Interviewer: The site on this bacterial YdhR family protein is largely helical, with leucines and small nonpolar residues set among glutamines, serines and a glutamate. How does a binder cover the greasy parts while accommodating their polar neighbours?

The target sequence is MAQKLVQINFHYAIPKQQLQAGTDEALALIQQAPGLIWKIWIYNDQDKIAGGIYLFENEDTARAYANGPVVASLKNSPVFSDFNVRLFDIMREQSQATHAYLGGSFPH

The starting minibinder, 64 residues long, is SEEEEEEEESELFIIFFLLNILIELIKQLKKGDQPPEQKEHIMQMIRILMEALERALGRFLRNQ

Here is the predicted structure of the unmutated complex.
Amino acid sequence: MAQKLVQINFHYAIPKQQLQAGTDEALALIQQAPGLIWKIWIYNDQDKIAGGIYLFENEDTARAYANGPVVASLKNSPVFSDFNVRLFDIMREQSQATHAYLGGSFPH
Amino acid sequence: SEEEEEEEESELFIIFFLLNILIELIKQLKKGDQPPEQKEHIMQMIRILMEALERALGRFLRNQ
Repeated sequence: MAQKLVQINFHYAIPKQQLQAGTDEALALIQQAPGLIWKIWIYNDQDKIAGGIYLFENEDTARAYANGPVVASLKNSPVFSDFNVRLFDIMREQSQATHAYLGGSFPH
Repeated sequence: SEEEEEEEESELFIIFFLLNILIELIKQLKKGDQPPEQKEHIMQMIRILMEALERALGRFLRNQ
């Protein structure tokens, strides 16, 4: 089954320090996400946009997370808005040639 | 002091943030349309949140 990438972006109406505190508390929940290989946590405090880029083992786990209760809770939070949730296939050859870690072995 | 108020407001934000997630997880369980494995995962997330809330409350209520 092919790996799947989830991209989530949202606006935050709180100071960056509160965003950071929220992400510190969410870490344990994200670490428990079934099929998650890694997450890159991202923010732009100038534009007040935060989110993540998630690599999942397959489409089923990616969709389960994207439609799951953690994402739903963020969508229902009064301090977050303008959610954008997108799923992507991965161009594996180009990604690996540019040194993206996709859960494989190091090059020989 | 202003620093103490900022710390208390930050802990209150953490508490509200955790409660919001907890409420959504409870709503998911009440619907009851999950497979057993998915239900167990939601229960594990609730346990994690309950522990985090206890710690955040302890920090907020520290006056000893």

Designer: It begins with two helices against the site. Its first helix supplies most of the contacts, while its second covers target L29 and Q32 and pairs binder R59 with target E25 in a salt bridge. Every structure and binding effect we discuss is computed, not measured. Each variant is built on and compared with the best so far, the working design.

Interviewer: What happens to binding when the binder carries L to K at position 18 and I to V at position 42?

Designer: Binding is predicted to deteriorate. Binder L18, in the first helix, rests against target E25, whereas I42, in the second, has no steady partner. The variant cannot be placed on the target with confidence, and this pair alone cannot tell us which mutation is responsible.

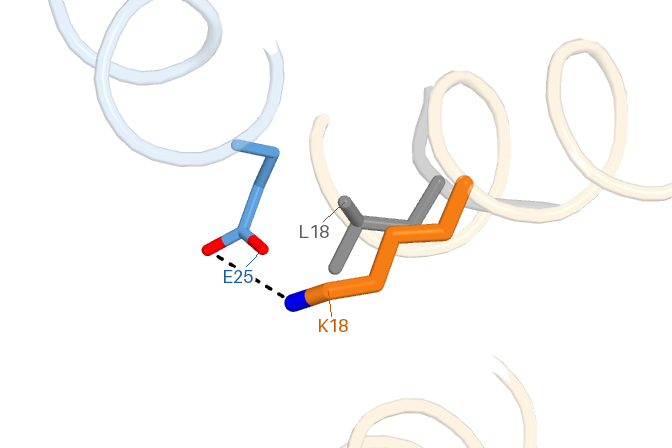
L to K at binder position 18 beside target E25, with the old side chain gray, the new one orange and target residues blue. Each close-up shows one of several predicted models, with close polar atoms joined by dashes; the text counts only contacts that most of the models share.

Interviewer: Does F to M at position 13, with L to R at position 18, favour binding or disfavour it?

Designer: The prediction disfavours it. Binder F13, also in the first helix, lies against target I14 and Q18. The variant gives up that aromatic ring and puts a charge in place of leucine. Either could be costly, but no reliable bound arrangement emerges to show how.

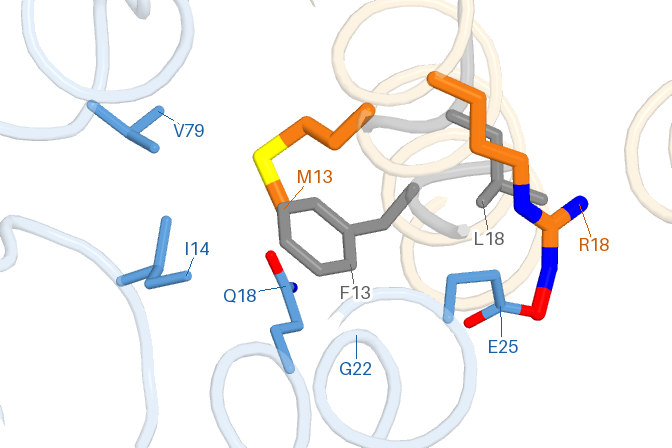
F to M at binder position 13 and L to R at 18, with target I14, Q18, G22, E25 and V79.

Interviewer: Does the variant with only L to K at position 18 lose affinity?

Designer: Yes, predicted affinity is lost. Lysine might seem a natural partner for target E25, yet the binder's placement becomes uncertain. Since every variant with a positive charge here fares worse, I infer that leucine's nonpolar contact is worth more than a possible salt bridge.

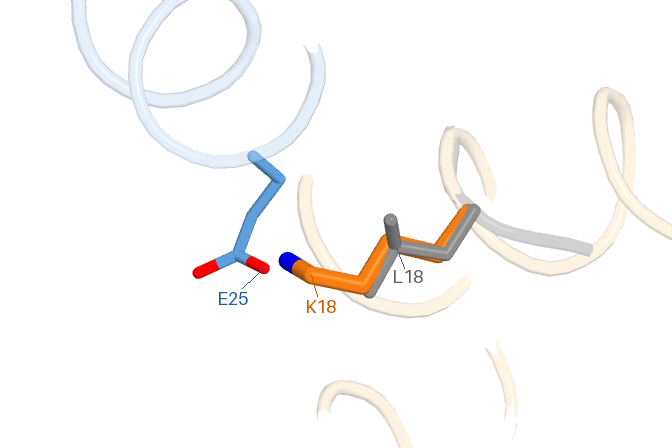
L to K at binder position 18, next to target E25.

Interviewer: Should F to L at position 17 and Q to F at position 28 go into the affinity-maturation round?

Designer: They are optional; modelled binding seems unaffected. In the first helix, binder F17 spans target G22, E25, A26 and L74, while the smaller leucine reaches only G22. Binder position 28 meets target P69 either way. Elsewhere, binder I42 gains target P69, while binder L18 and H41 lose target E25 and Q32 respectively. Gains may offset losses, and the working design stays unchanged.

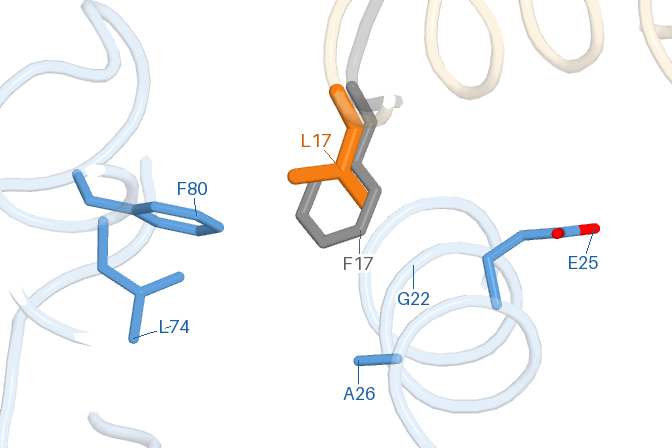
F to L at binder position 17, among target G22, E25, A26, L74 and F80.

Interviewer: What happens with F to M at position 13 and F to Y at position 17?

Designer: Computed binding deteriorates. Both phenylalanines normally lie against the target, and the variant has no dependable docking arrangement. Tyrosine's hydroxyl may be awkward to bury near target A26 and L74, but the methionine also appears in an earlier unfavourable pair, so the blame is unresolved.

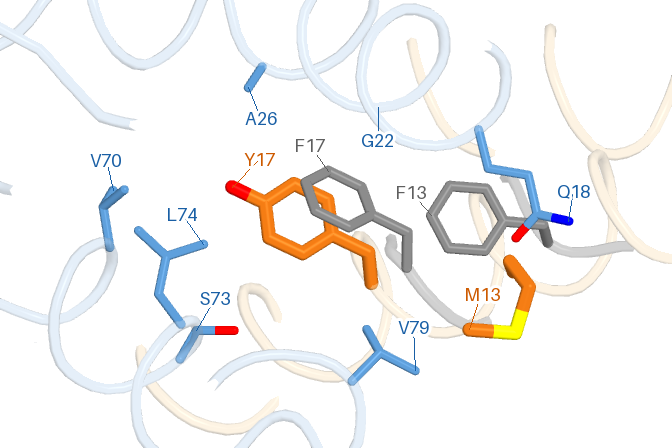
F to Y at binder position 17 and F to M at 13, with target residues including Q18, G22, A26 and L74.

Interviewer: Does I to V at position 42, by itself, favour binding or disfavour it?

Designer: Neither, the prediction suggests, though the variant's placement is uncertain. Binder I42 has no persistent target contact, so trimming a methyl group plausibly costs little. The working design keeps isoleucine.

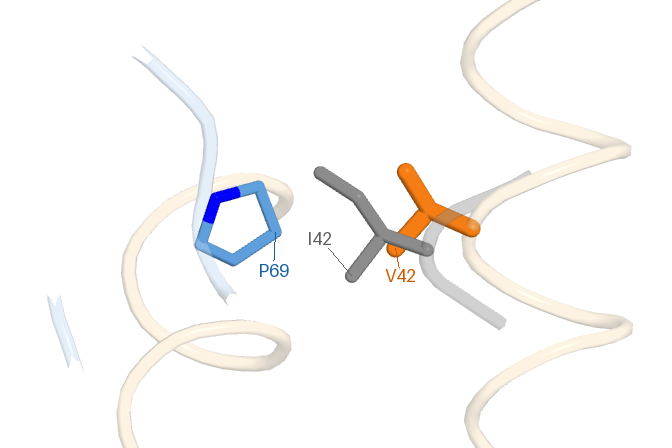
I to V at binder position 42, with target P69.

Interviewer: Does the variant with S to T at position 10 lose affinity?

Designer: No, it makes a large predicted gain and becomes the working design. Binder S10, in the first helix, has no steady contact, and threonine only grazes target Q17, Q18 and A21. Its extra methyl group may help seat this end of the helix, but such light contacts do not explain the size of the gain.

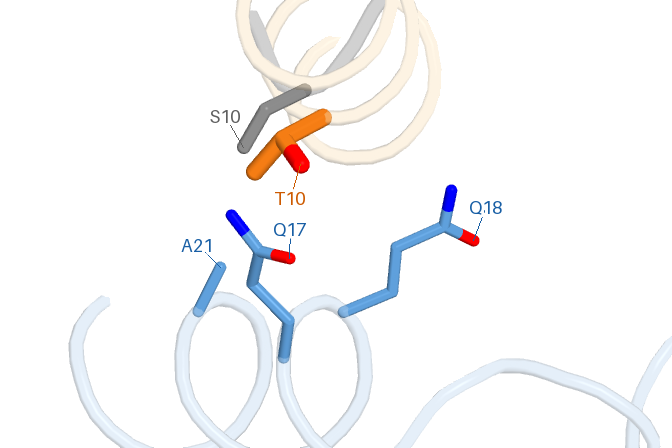
S to T at binder position 10, near target Q17, Q18 and A21.

Interviewer: Should N to I at position 20 go into affinity maturation?

Designer: It is optional; predicted binding is about the same, and it is not adopted here. Binder N20, in the first helix, hydrogen-bonds to the backbone of target S73. Isoleucine cannot, but it nestles against target S73 and S77, while binder F17 gains contact with target L74. That looks like an even trade.

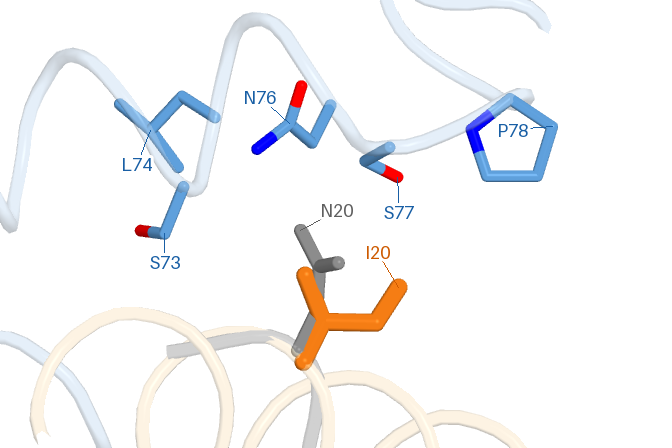
N to I at binder position 20, with target S73, L74, N76, S77 and P78.

Interviewer: What happens when the binder carries E to A at position 24 and H to N at position 41?

Designer: Binding is expected to improve, and both join the working design. In the first helix, binder E24 touches target A72 and S73 and hydrogen-bonds to N76; alanine instead sits against target P69 and S73. In the second, binder H41 leans on target Q32 and P34; asparagine keeps P34 and hydrogen-bonds to the Q32 backbone.

Binder Q44 and M45 also gain target Q32, and binder I48 gains target A28, although binder F17 loses target E25 and binder I48 and L49 lose target L29. The new hydrogen bond and alanine's liking for helices could both help, but neither is isolated.

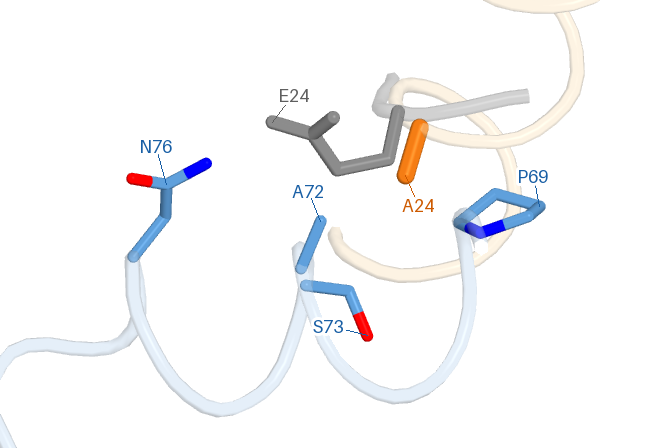
E to A at binder position 24, with target P69, A72, S73 and N76.

Interviewer: Does I to R at position 14, with I to Q at position 21, favour binding or disfavour it?

Designer: It disfavours predicted binding. Both sit in the first helix. Arginine retains isoleucine's contacts with target A21 and E25 and adds salt bridges to target D24 and E25. Glutamine keeps target S73 but loses L29. Among other shifts, binder T10 loses a hydrogen bond it makes to target Q17 in the working design. My reading is that exposed salt bridges, which compete with water, do not repay those losses.

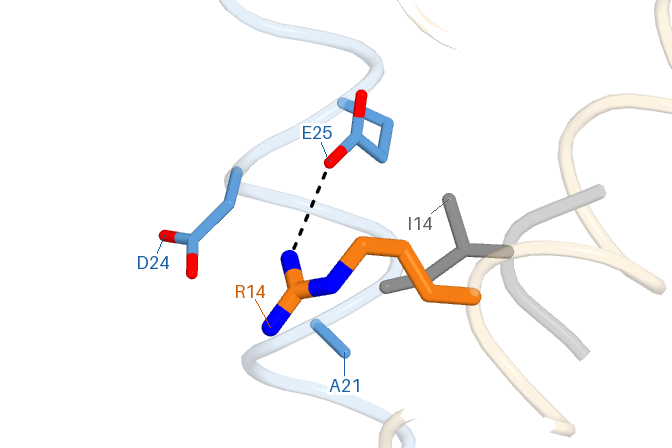
I to R at binder position 14, with target A21, D24 and E25.

Interviewer: Does the variant with I to P at position 14 and N to L at position 20 lose affinity?

Designer: Yes, computed affinity falls sharply. Binder I14 ordinarily covers target A21 and E25, and binder N20 bonds to target S73, but the variant finds no convincing fit. Proline lacks the backbone hydrogen that a helix needs, making it my main suspect, though leucine's part is not separated.

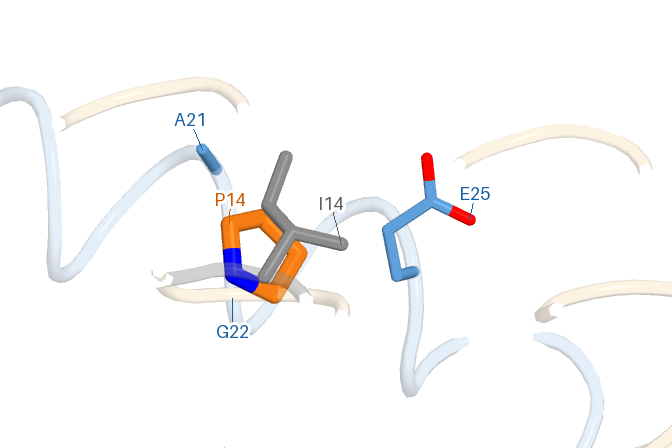
I to P at binder position 14, with target A21, G22 and E25.

Interviewer: Should M to L at position 45 and E to R at position 51 go into the maturation round?

Designer: They are optional; modelled binding holds level, and neither is kept. In the second helix, leucine covers target L29 and Q32 as methionine does, consistent with their similar size and greasiness. Binder position 51 has no stable target contact with either charge. Added contacts from binder F17 and I48 bring no clear benefit.

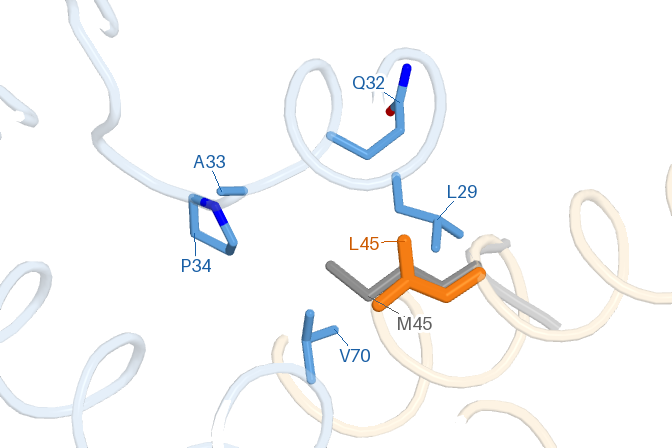
M to L at binder position 45, with target L29, Q32, A33, P34 and V70.

Interviewer: What happens with Q to E at position 44 and M to F at position 45?

Designer: Predicted binding deteriorates greatly. Binder Q44, in the second helix, rests on target Q32, and glutamate lets that contact go. Phenylalanine keeps target L29 and Q32 and adds A33, but binder N41 loses its backbone hydrogen bond to target Q32. The bulkier ring, the new charge or both may unsettle this corner.

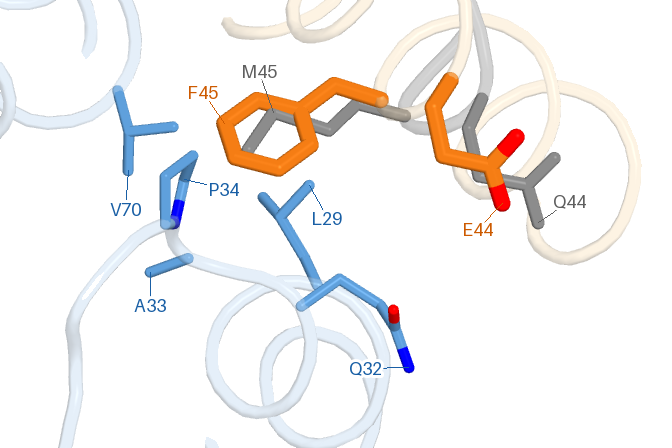
M to F at binder position 45 and Q to E at 44, with target L29, Q32, A33, P34 and V70.

Interviewer: Does N to I at position 20, with Q to H at position 28, favour binding or disfavour it?

Designer: The prediction favours it, and both enter the working design. Binder position 20 trades its hydrogen bond to target S73 for a light brush with S73, S77 and P78. Histidine meets target P69, as glutamine does. Binder L49 regains target L29, while binder A24 loses target P69. Isoleucine alone is neutral in an earlier background, so histidine's ring against proline, or the combination, may matter; the contacts do not settle it.

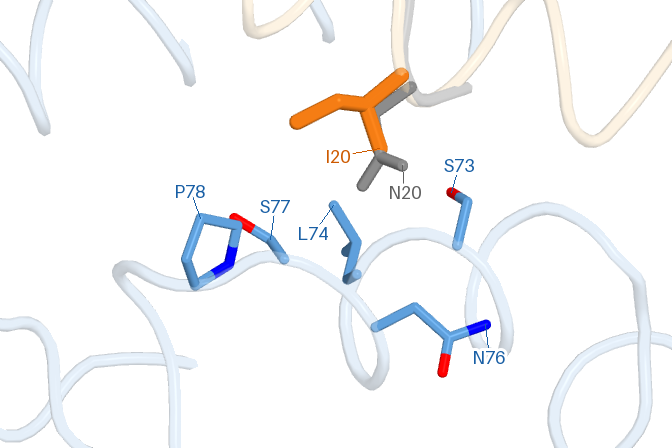
N to I at binder position 20, beside target S73, L74, N76, S77 and P78.

Interviewer: Does the variant with P to E at position 36 lose affinity?

Designer: No, predicted affinity is preserved. This position lies early in the binder's second helix, and neither residue steadily touches the target, which probably explains the indifference. Proline stays.

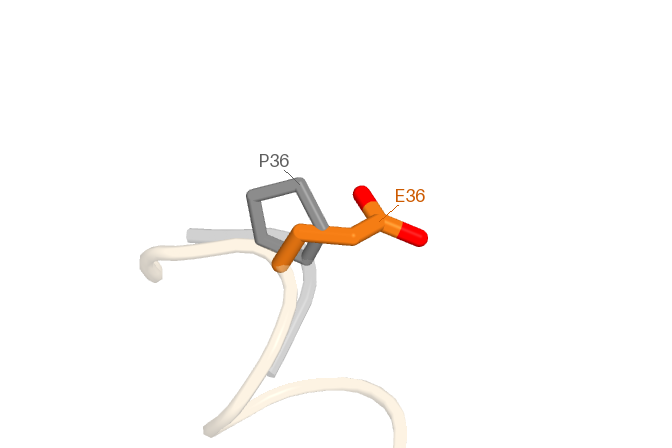
P to E at binder position 36, with no target residue close enough to draw.

Interviewer: Should Q to F at position 44 and M to A at position 45 go into affinity maturation?

Designer: No; they are predicted to undermine binding severely. Phenylalanine preserves glutamine's contact with target Q32, but alanine scarcely reaches target L29, where methionine covers both. Binder I21 and L49 also lose target L29, and binder N41 loses its hydrogen bond. Shrinking position 45 plausibly hollows out a nonpolar cluster, although phenylalanine may contribute.

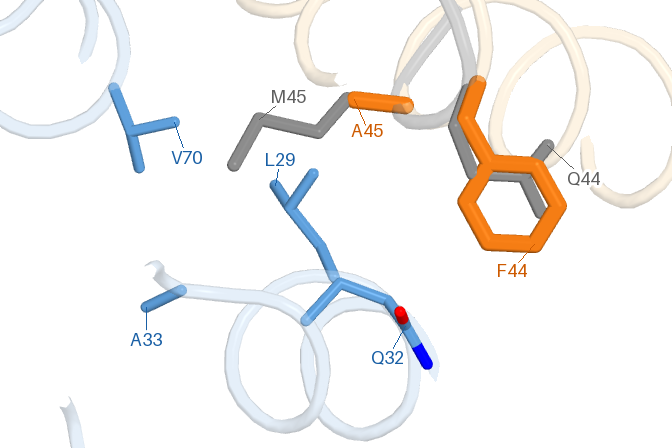
M to A at binder position 45 and Q to F at 44, with target L29, Q32, A33 and V70.

Interviewer: What happens when the binder carries N to K at position 41?

Designer: Binding is expected to deteriorate, so asparagine stays. Lysine still touches target P34, but the hydrogen bond to the backbone of target Q32 disappears, and binder A24 regaining target P69 does not compensate. This single mutation suggests that a short amide suits the spot better than a long, flexible, charged chain.

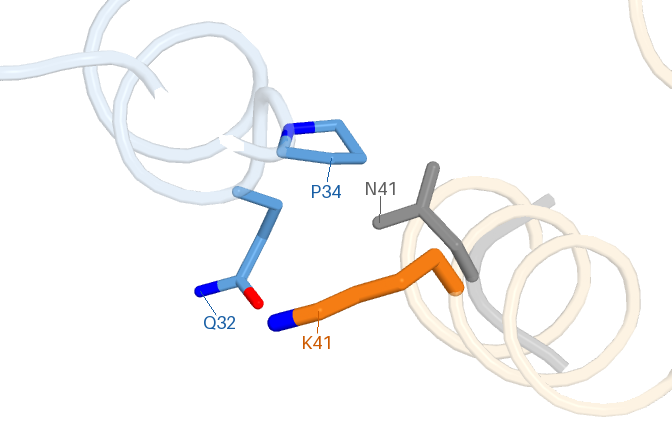
N to K at binder position 41, with target Q32 and P34.

Interviewer: Which design comes out best overall?

Designer: The one carrying S to T at position 10, N to I at 20, E to A at 24, Q to H at 28 and H to N at 41. Its predicted binding is far better than the starting design's, and its interface is modelled with confidence.

Its sequence is SEEEEEEEETELFIIFFLLIILIALIKHLKKGDQPPEQKENIMQMIRILMEALERALGRFLRNQ

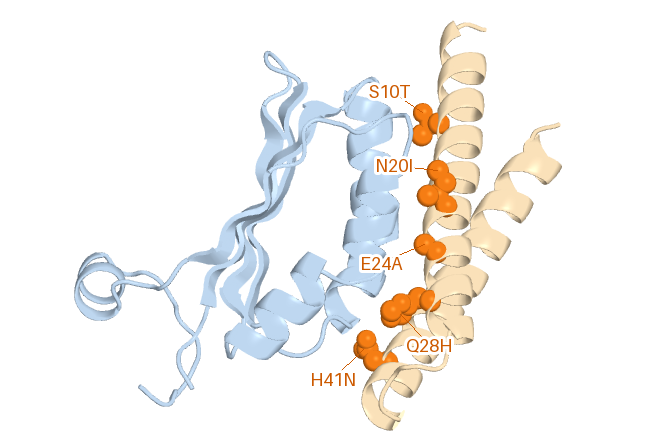
The whole final complex, with the target pale blue, the binder pale orange and side chains that differ from the start as orange spheres.

Interviewer: So what does this target want from a binder?

Designer: The predictions favour a nonpolar face with small or neutral residues around it. On the first helix, aromatic binder F13 covers target I14 and Q18, and binder F17 covers target G22, A26, L74 and F80, though leucine is tolerated at 17 in one pairing. Aliphatic residues suit binder positions 14 and 18. Binder I21, M45 and L49 surround target L29, with a medium-sized methionine or leucine preferred at 45.

At the edges, they favour threonine at binder position 10, hydrogen-bonded to target Q17, and asparagine at 41, bonded to the backbone of target Q32. Binder Q44 and I48 also meet target Q32, and binder R59 keeps its salt bridge with target E25. Binder I20, A24 and H28 earn their places only as members of pairs.

They disfavour a positive charge at binder position 18 and lysine at 41. On the less certain evidence of paired mutations, they also discourage methionine at 13, tyrosine at 17, proline within the first helix, a polar residue at 21, and changing Q44 while making position 45 much bulkier or smaller.